Researcher: The target is an Arm DNA-binding domain-containing protein from Aeromonadaceae, possibly just one domain, and the binder is a nanobody.

Target: MGSIRSREGKLFFDFHYQMIRCREQTLLKDTKLNRCKLEKIMGEIDGAIRLGRFIYRDYFPNSKRCAQFDQCDVATQQLIASQPESPSLISNMCHRRCKNDPLTPE

Starting nanobody: QVQLVESGGGLVQSGDSLRLSCTASGRTLKLYREGWYRQAPGKRRELVADIDYEGNTNYADSVKGRFTISRDNTKDTVYLQMNSLKPEDTAVYYCNAEHLITGLDYWGKGTQVTVSS

Modelled complex:
Amino acid sequence: MGSIRSREGKLFFDFHYQMIRCREQTLLKDTKLNRCKLEKIMGEIDGAIRLGRFIYRDYFPNSKRCAQFDQCDVATQQLIASQPESPSLISNMCHRRCKNDPLTPE
Amino acid sequence: QVQLVESGGGLVQSGDSLRLSCTASGRTLKLYREGWYRQAPGKRRELVADIDYEGNTNYADSVKGRFTISRDNTKDTVYLQMNSLKPEDTAVYYCNAEHLITGLDYWGKGTQVTVSS
């Protein structure tokens, strides 16, 4: 489960993807309204990760982390395009080299 | 990169209707406010309508009640339904998508709408 946190009055996403901790800074001030908006988006991201349908670049196109995940996410994107209603197959297609745990069998 | 492609412009008579479409090619756009702007010759580009990530809409006063913005996420397409067109609506109409969080945006090339008397 990811969270929305604040640094110097601005909100950022703090979550894990492919066993890597990701922090994505926004330009949004820490207000109740902005937290509500970002927590809904964080929930959408958490759900997409669970279903194997998350594409990092779709949510954070200017992030330096995009190159880190592009290889795995390209395969996910191609599978989504061919089978948009089959999220369980997508989670099975994500290759191990996109994870930082070489001993995990998946 | 993402490209926005407008269609549906043309020459029509006063009182007619037109529907503009804006389709995103390439990557699916998440978390974008999408909208329509217009620019008449010799005038500044102005907002016509936009629709945010949650579906909330906003309209320029000059088009309220006549224009409707809508979005079909299954087609990555945003529409502008323009009813009761007036000669004052004559302009190049531009599609725009702006990322909610970072402000990164994309613009289409524009489509001409001409309304004659």

Where is the site?

Modeller: It spans target F13 on a strand, loop stretches 26–28 and 60–63, and helical residues around 37–41 and 58–59. Numbering runs sequentially along each chain, without an antibody scheme. Every structure and outcome here comes from prediction, with nothing measured in a lab.

Researcher: The starting nanobody has no reliable pose, so no contacts to compare. What about T to Q at position 102 and L to H at 104, in CDR3?

Modeller: That is a far better predicted binder and becomes the reference, our best design so far. Q102 lies against target F60, P61 and N62, hydrogen-bonding to N62's backbone, while H104 also bonds to N62. Together they probably anchor CDR3.

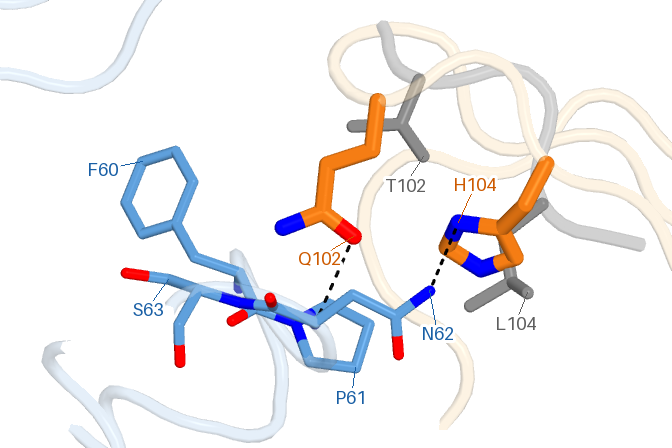
Swaps T102Q and L104H beside target F60 to S63, with old side chains gray, new ones orange and target residues blue. These views use one predicted model apiece and draw its polar contacts as dashes; the text counts only contacts that most of the models share.

Researcher: And Q to N at 102 with H to L at 104, both hydrogen-bond partners of target N62?

Modeller: The design comes out far behind in the prediction. N102 only grazes target L27 and N62, and L104 touches N62 without bonding. Asparagine may be too short, and leucine's side chain cannot hydrogen-bond.

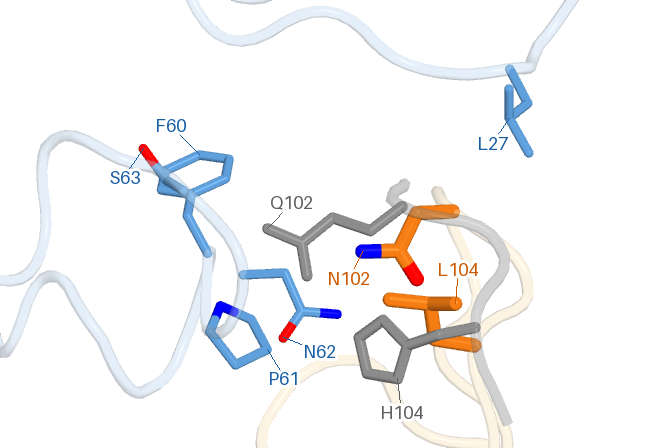
Q102N and H104L near target L27 and F60 to S63.

Researcher: What if only that bonding histidine changes, H to R at 104?

Modeller: Again, a much poorer predicted binder. Arginine hardly reaches target N62, suggesting that histidine's compact shape matters. Binder K30 and Y53 also lose contacts with target D58 and E44, respectively.

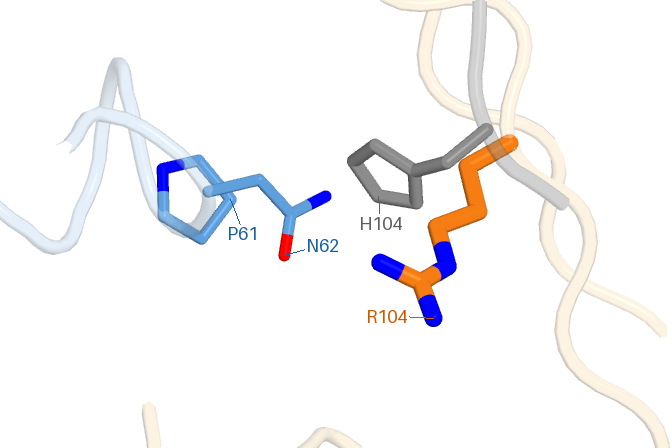
H104R beside target P61 and N62.

Researcher: Binder L100 only brushes target L28. How does L to F at 100 fare?

Modeller: It comes out ahead in the prediction and is the new reference, despite the same K30 and Y53 losses. The ring meets target L28, K37 and I41, probably covering nonpolar surface beyond leucine's reach.

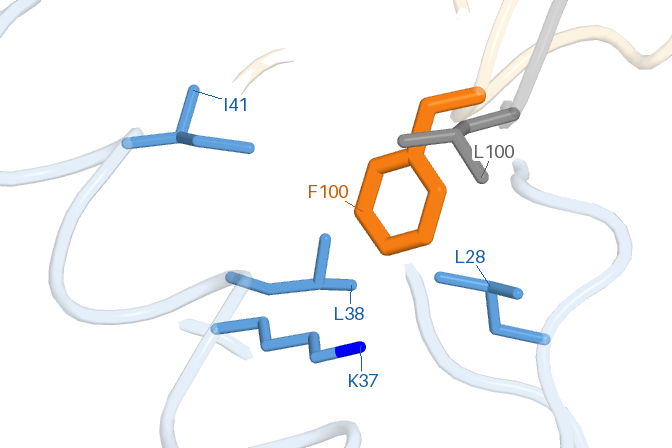
L100F among target L28, K37, L38 and I41.

Researcher: Take F to Y at 100, on that patch, with I to Q at 101. I101 touches target F13 and T26 and bonds backbone to backbone with target L27.

Modeller: This is a far poorer predicted binder, with no dependable pose. Both swaps bring polar groups to a largely hydrophobic surface, so either could be responsible.

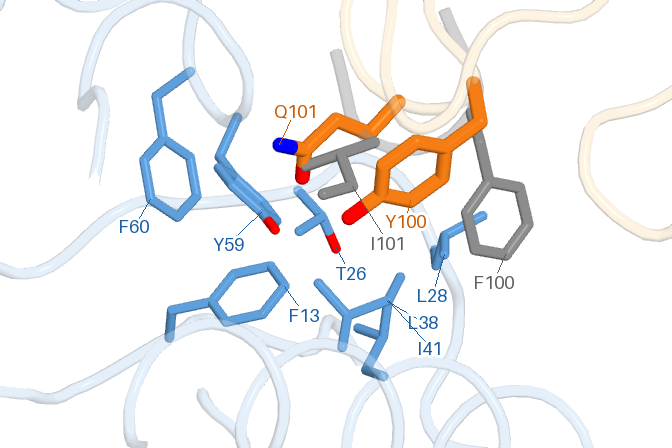
F100Y and I101Q near target F13, T26, L28, L38, I41, Y59 and F60.

Researcher: From those same contacts, what about F to L at 100 and I to L at 101?

Modeller: The prediction is about level, so the reference stands. L100 retains only target L28, while L101 keeps isoleucine's contacts and adds target F60. A gain at 101 may offset the loss at 100.

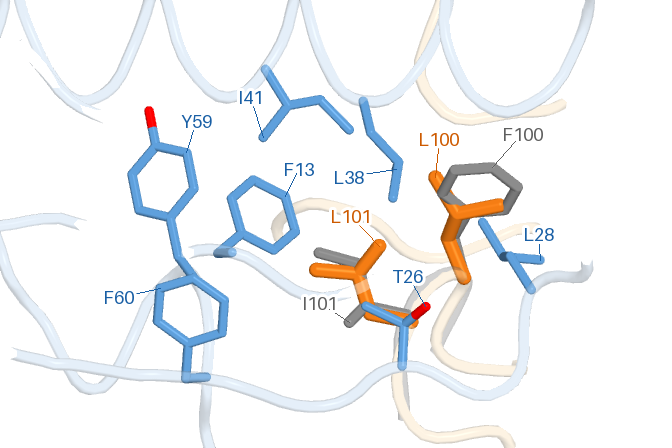
F100L and I101L near target F13, T26, L28, L38, I41, Y59 and F60.

Researcher: Consider T to S at 28, a CDR1 position without steady contact, plus I to F at 101, beside target F13 and T26.

Modeller: The pair gives a better predicted binder and carries forward. F101 keeps the old contacts and adds target L28, L38 and F60, while S28 skims target D58. Binder K30 trades D58 for a salt bridge to target E44, and binder Y32 meets target P61. Fuller hydrophobic packing is the likely reason, though neither swap is isolated.

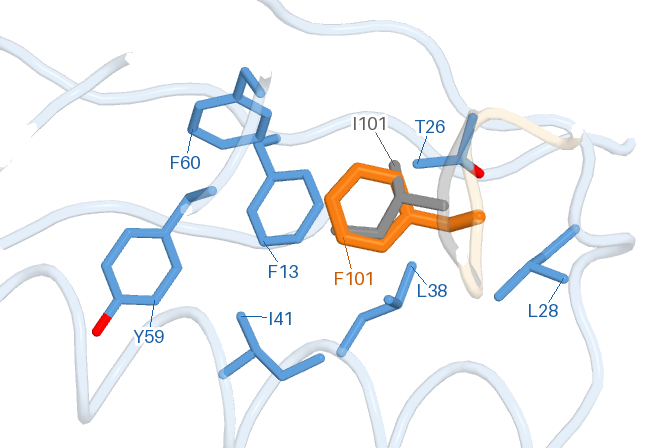
I101F among target F13, T26, L28, L38, I41, Y59 and F60.

Researcher: In CDR1, L31 rests against target I41 and Y59, and Y32 against P61. What of L to W at 31 and Y to M at 32?

Modeller: The design falls far behind in the prediction. W31 adds target E44, but M32 finds no steady partner and binder Q102 leaves P61. Tryptophan's bulk or the missing tyrosine ring could be the cause.

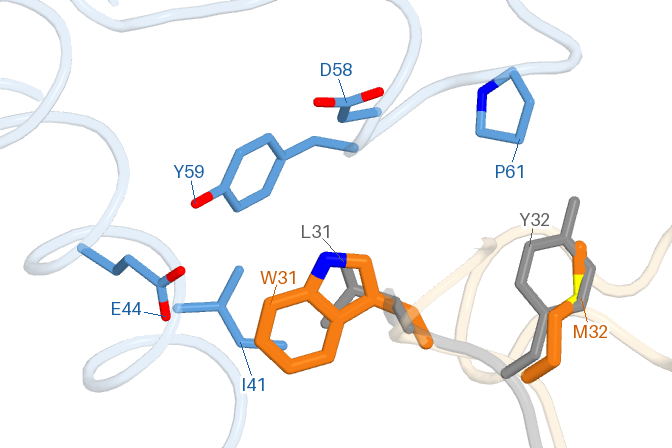
L31W and Y32M near target I41, E44, D58, Y59 and P61.

Researcher: And F to W at 100 with G to D at 103? F100 contacts target L28, K37 and I41, while G103 grazes target L27.

Modeller: That makes a much poorer predicted binder. W100 exchanges I41 for target L38, and D103 gains a backbone hydrogen bond with target N62. However, binder Y32 and Q102 lose P61, and Y53 loses I41. Either larger residue might shift the fit.

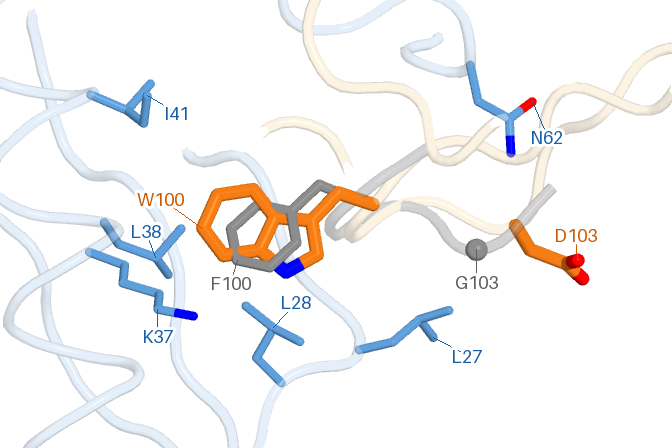
F100W and G103D near target L27, L28, K37, L38, I41 and N62.

Researcher: Binder H99 touches target P61 and hydrogen-bonds to target Y59's backbone. What does H to M at 99 do?

Modeller: It comes out far behind in the prediction. Methionine keeps P61 but loses the bond, and binder K30, Y32 and Y53 lose contacts too. That bond probably helps position the whole interface.

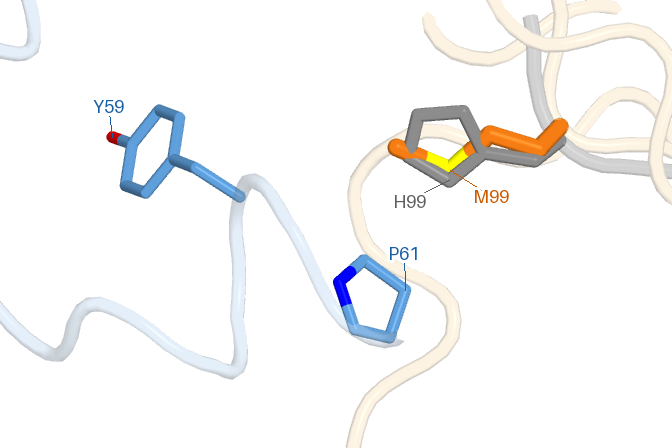
H99M beside target Y59 and P61.

Researcher: What about F to I at 101, in the hydrophobic patch, with Q to T at 102, along target F60 to N62?

Modeller: The result is a far poorer predicted binder. I101 gives up target L28, L38 and F60. T102 bonds to N62 but lacks glutamine's packing. Both smaller side chains probably leave too much surface uncovered.

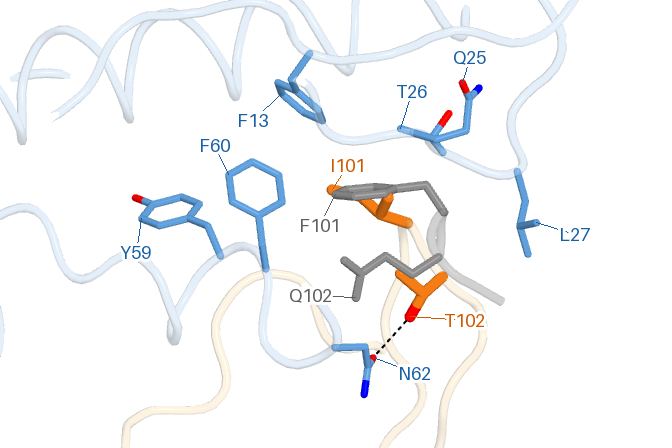
F101I and Q102T near target F13, Q25, T26, L27, Y59, F60 and N62.

Researcher: Binder K30 forms a salt bridge with target E44 and leans on Y59. How about K to L at 30?

Modeller: It roughly ties in the prediction and isn't kept. Leucine contacts target D58, Y59 and I90, so packing seems able to replace the salt bridge.

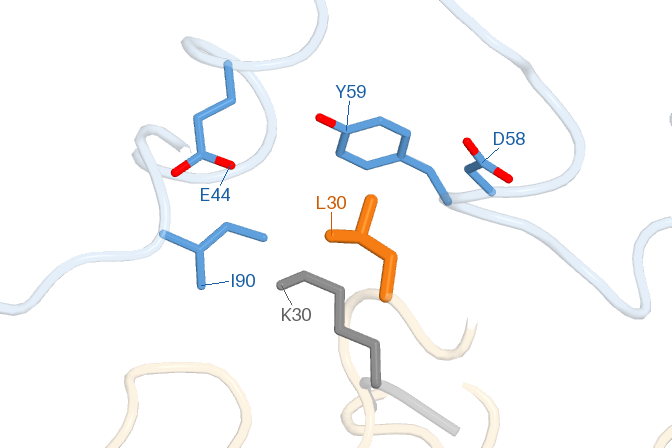
K30L near target E44, D58, Y59 and I90.

Researcher: Suppose K to L at 30, at that salt bridge, comes with L to I at 29 and R to N at 33, neither in steady contact?

Modeller: It is neither a better nor a poorer predicted binder, and the reference stays. L30 meets target D58 and Y59, while I29 and N33 remain without steady partners. Binder R27 moves from target R57 to bond with N62, for no evident gain.

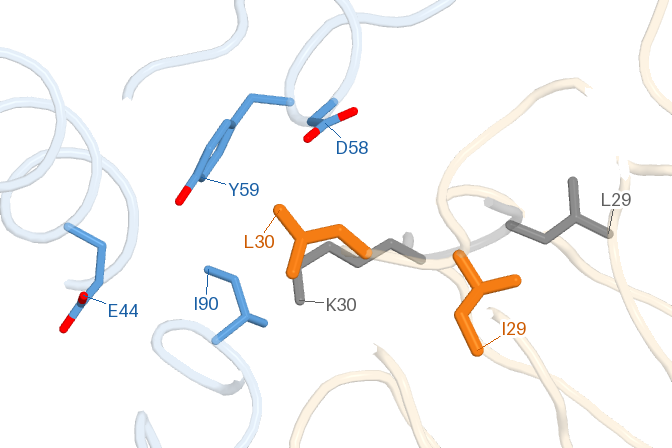
K30L and L29I near target E44, D58, Y59 and I90.

Researcher: And the same K to L at 30 with R to V at 27 and E to L at 34? Binder R27 lies against target R57, and E34 has no steady contact.

Modeller: This design comes out ahead in the prediction and becomes the reference. V27 brushes target P61, L30 and binder S28 settle against D58, and L34 has no steady partner. Removing repulsion between the arginines may help, but the credit can't be assigned to one swap.

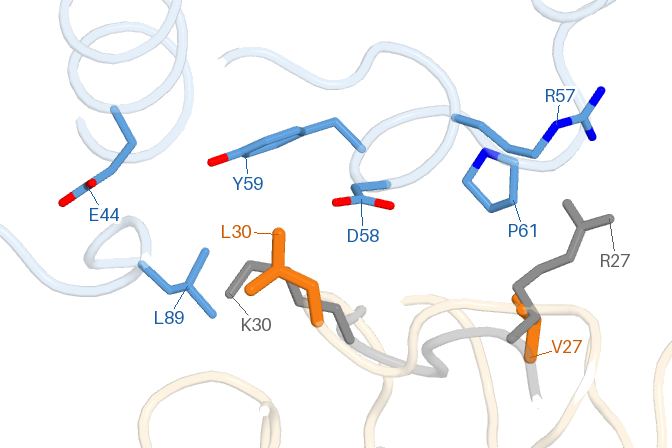
K30L and R27V near target E44, R57, D58, Y59, P61 and L89.

Researcher: What happens with Y to R at 32, where tyrosine rests against target P61?

Modeller: It is a poorer predicted binder. Arginine scarcely meets P61, and binder H104 loses its bond to target N62. A flat aromatic ring probably suits proline better.

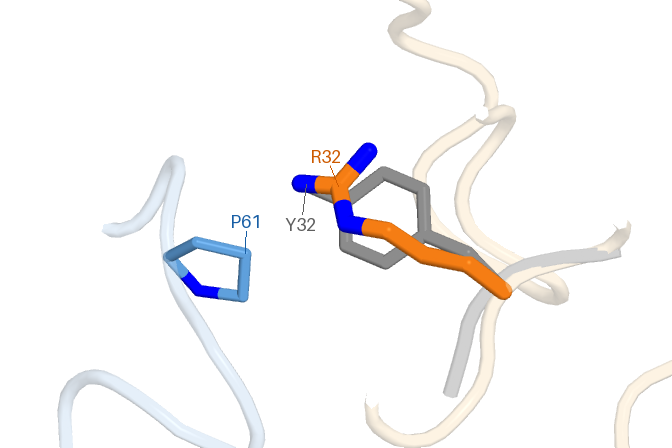
Y32R beside target P61.

Researcher: Take L to I at 30, L to E at 31 and E to V at 54. L30 touches target D58 and Y59, L31 touches I41 and Y59, and E54 in CDR2 forms a salt bridge with target K37.

Modeller: It lands far behind in the prediction, without a trustworthy pose. Charge on a hydrophobic surface, the missing salt bridge or isoleucine's branching could each contribute.

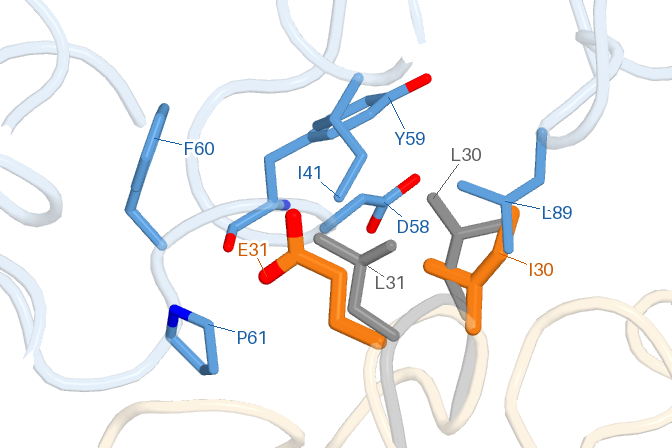
L31E and L30I, laid onto the reference's pose, near target I41, D58 to P61 and L89.

Researcher: Which design is best overall?

Modeller: The one carrying R27V, T28S, K30L, E34L, L100F, I101F, T102Q and L104H. It is a far better predicted binder than the start, with a confidently modelled interface.

Final nanobody: QVQLVESGGGLVQSGDSLRLSCTASGVSLLLYRLGWYRQAPGKRRELVADIDYEGNTNYADSVKGRFTISRDNTKDTVYLQMNSLKPEDTAVYYCNAEHFFQGHDYWGKGTQVTVSS

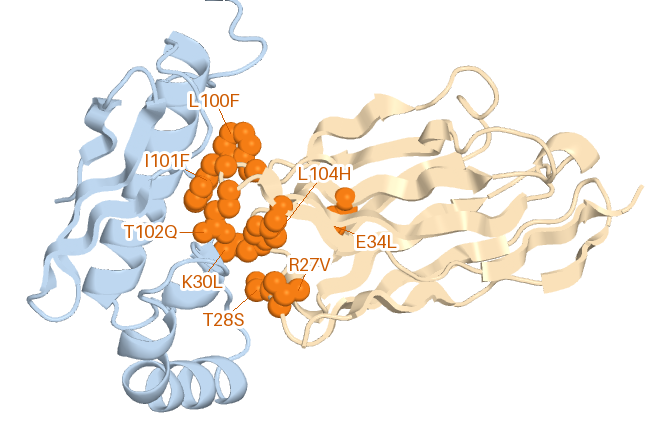
The final complex, with target pale blue, binder pale orange and side chains that differ from the start as orange spheres.

Researcher: So what does this target want?

Modeller: The predictions favor phenylalanines at binder 100 and 101, covering the patch around target F13, L28, L38, I41 and F60. Along target Y59 to N62, they favor the hydrogen-bonding side chains H99, Q102 and H104, with Y32 against P61. Binder L31 and Y53 cover target I41, E54 pairs with target K37, and position 30 accepts lysine or leucine.

They disfavor replacing either histidine or putting arginine at 32. On less direct evidence from combined swaps, they also argue against polar groups on the hydrophobic patch, tryptophan at 31 or 100, a shorter residue at 102, and a positive charge facing target R57.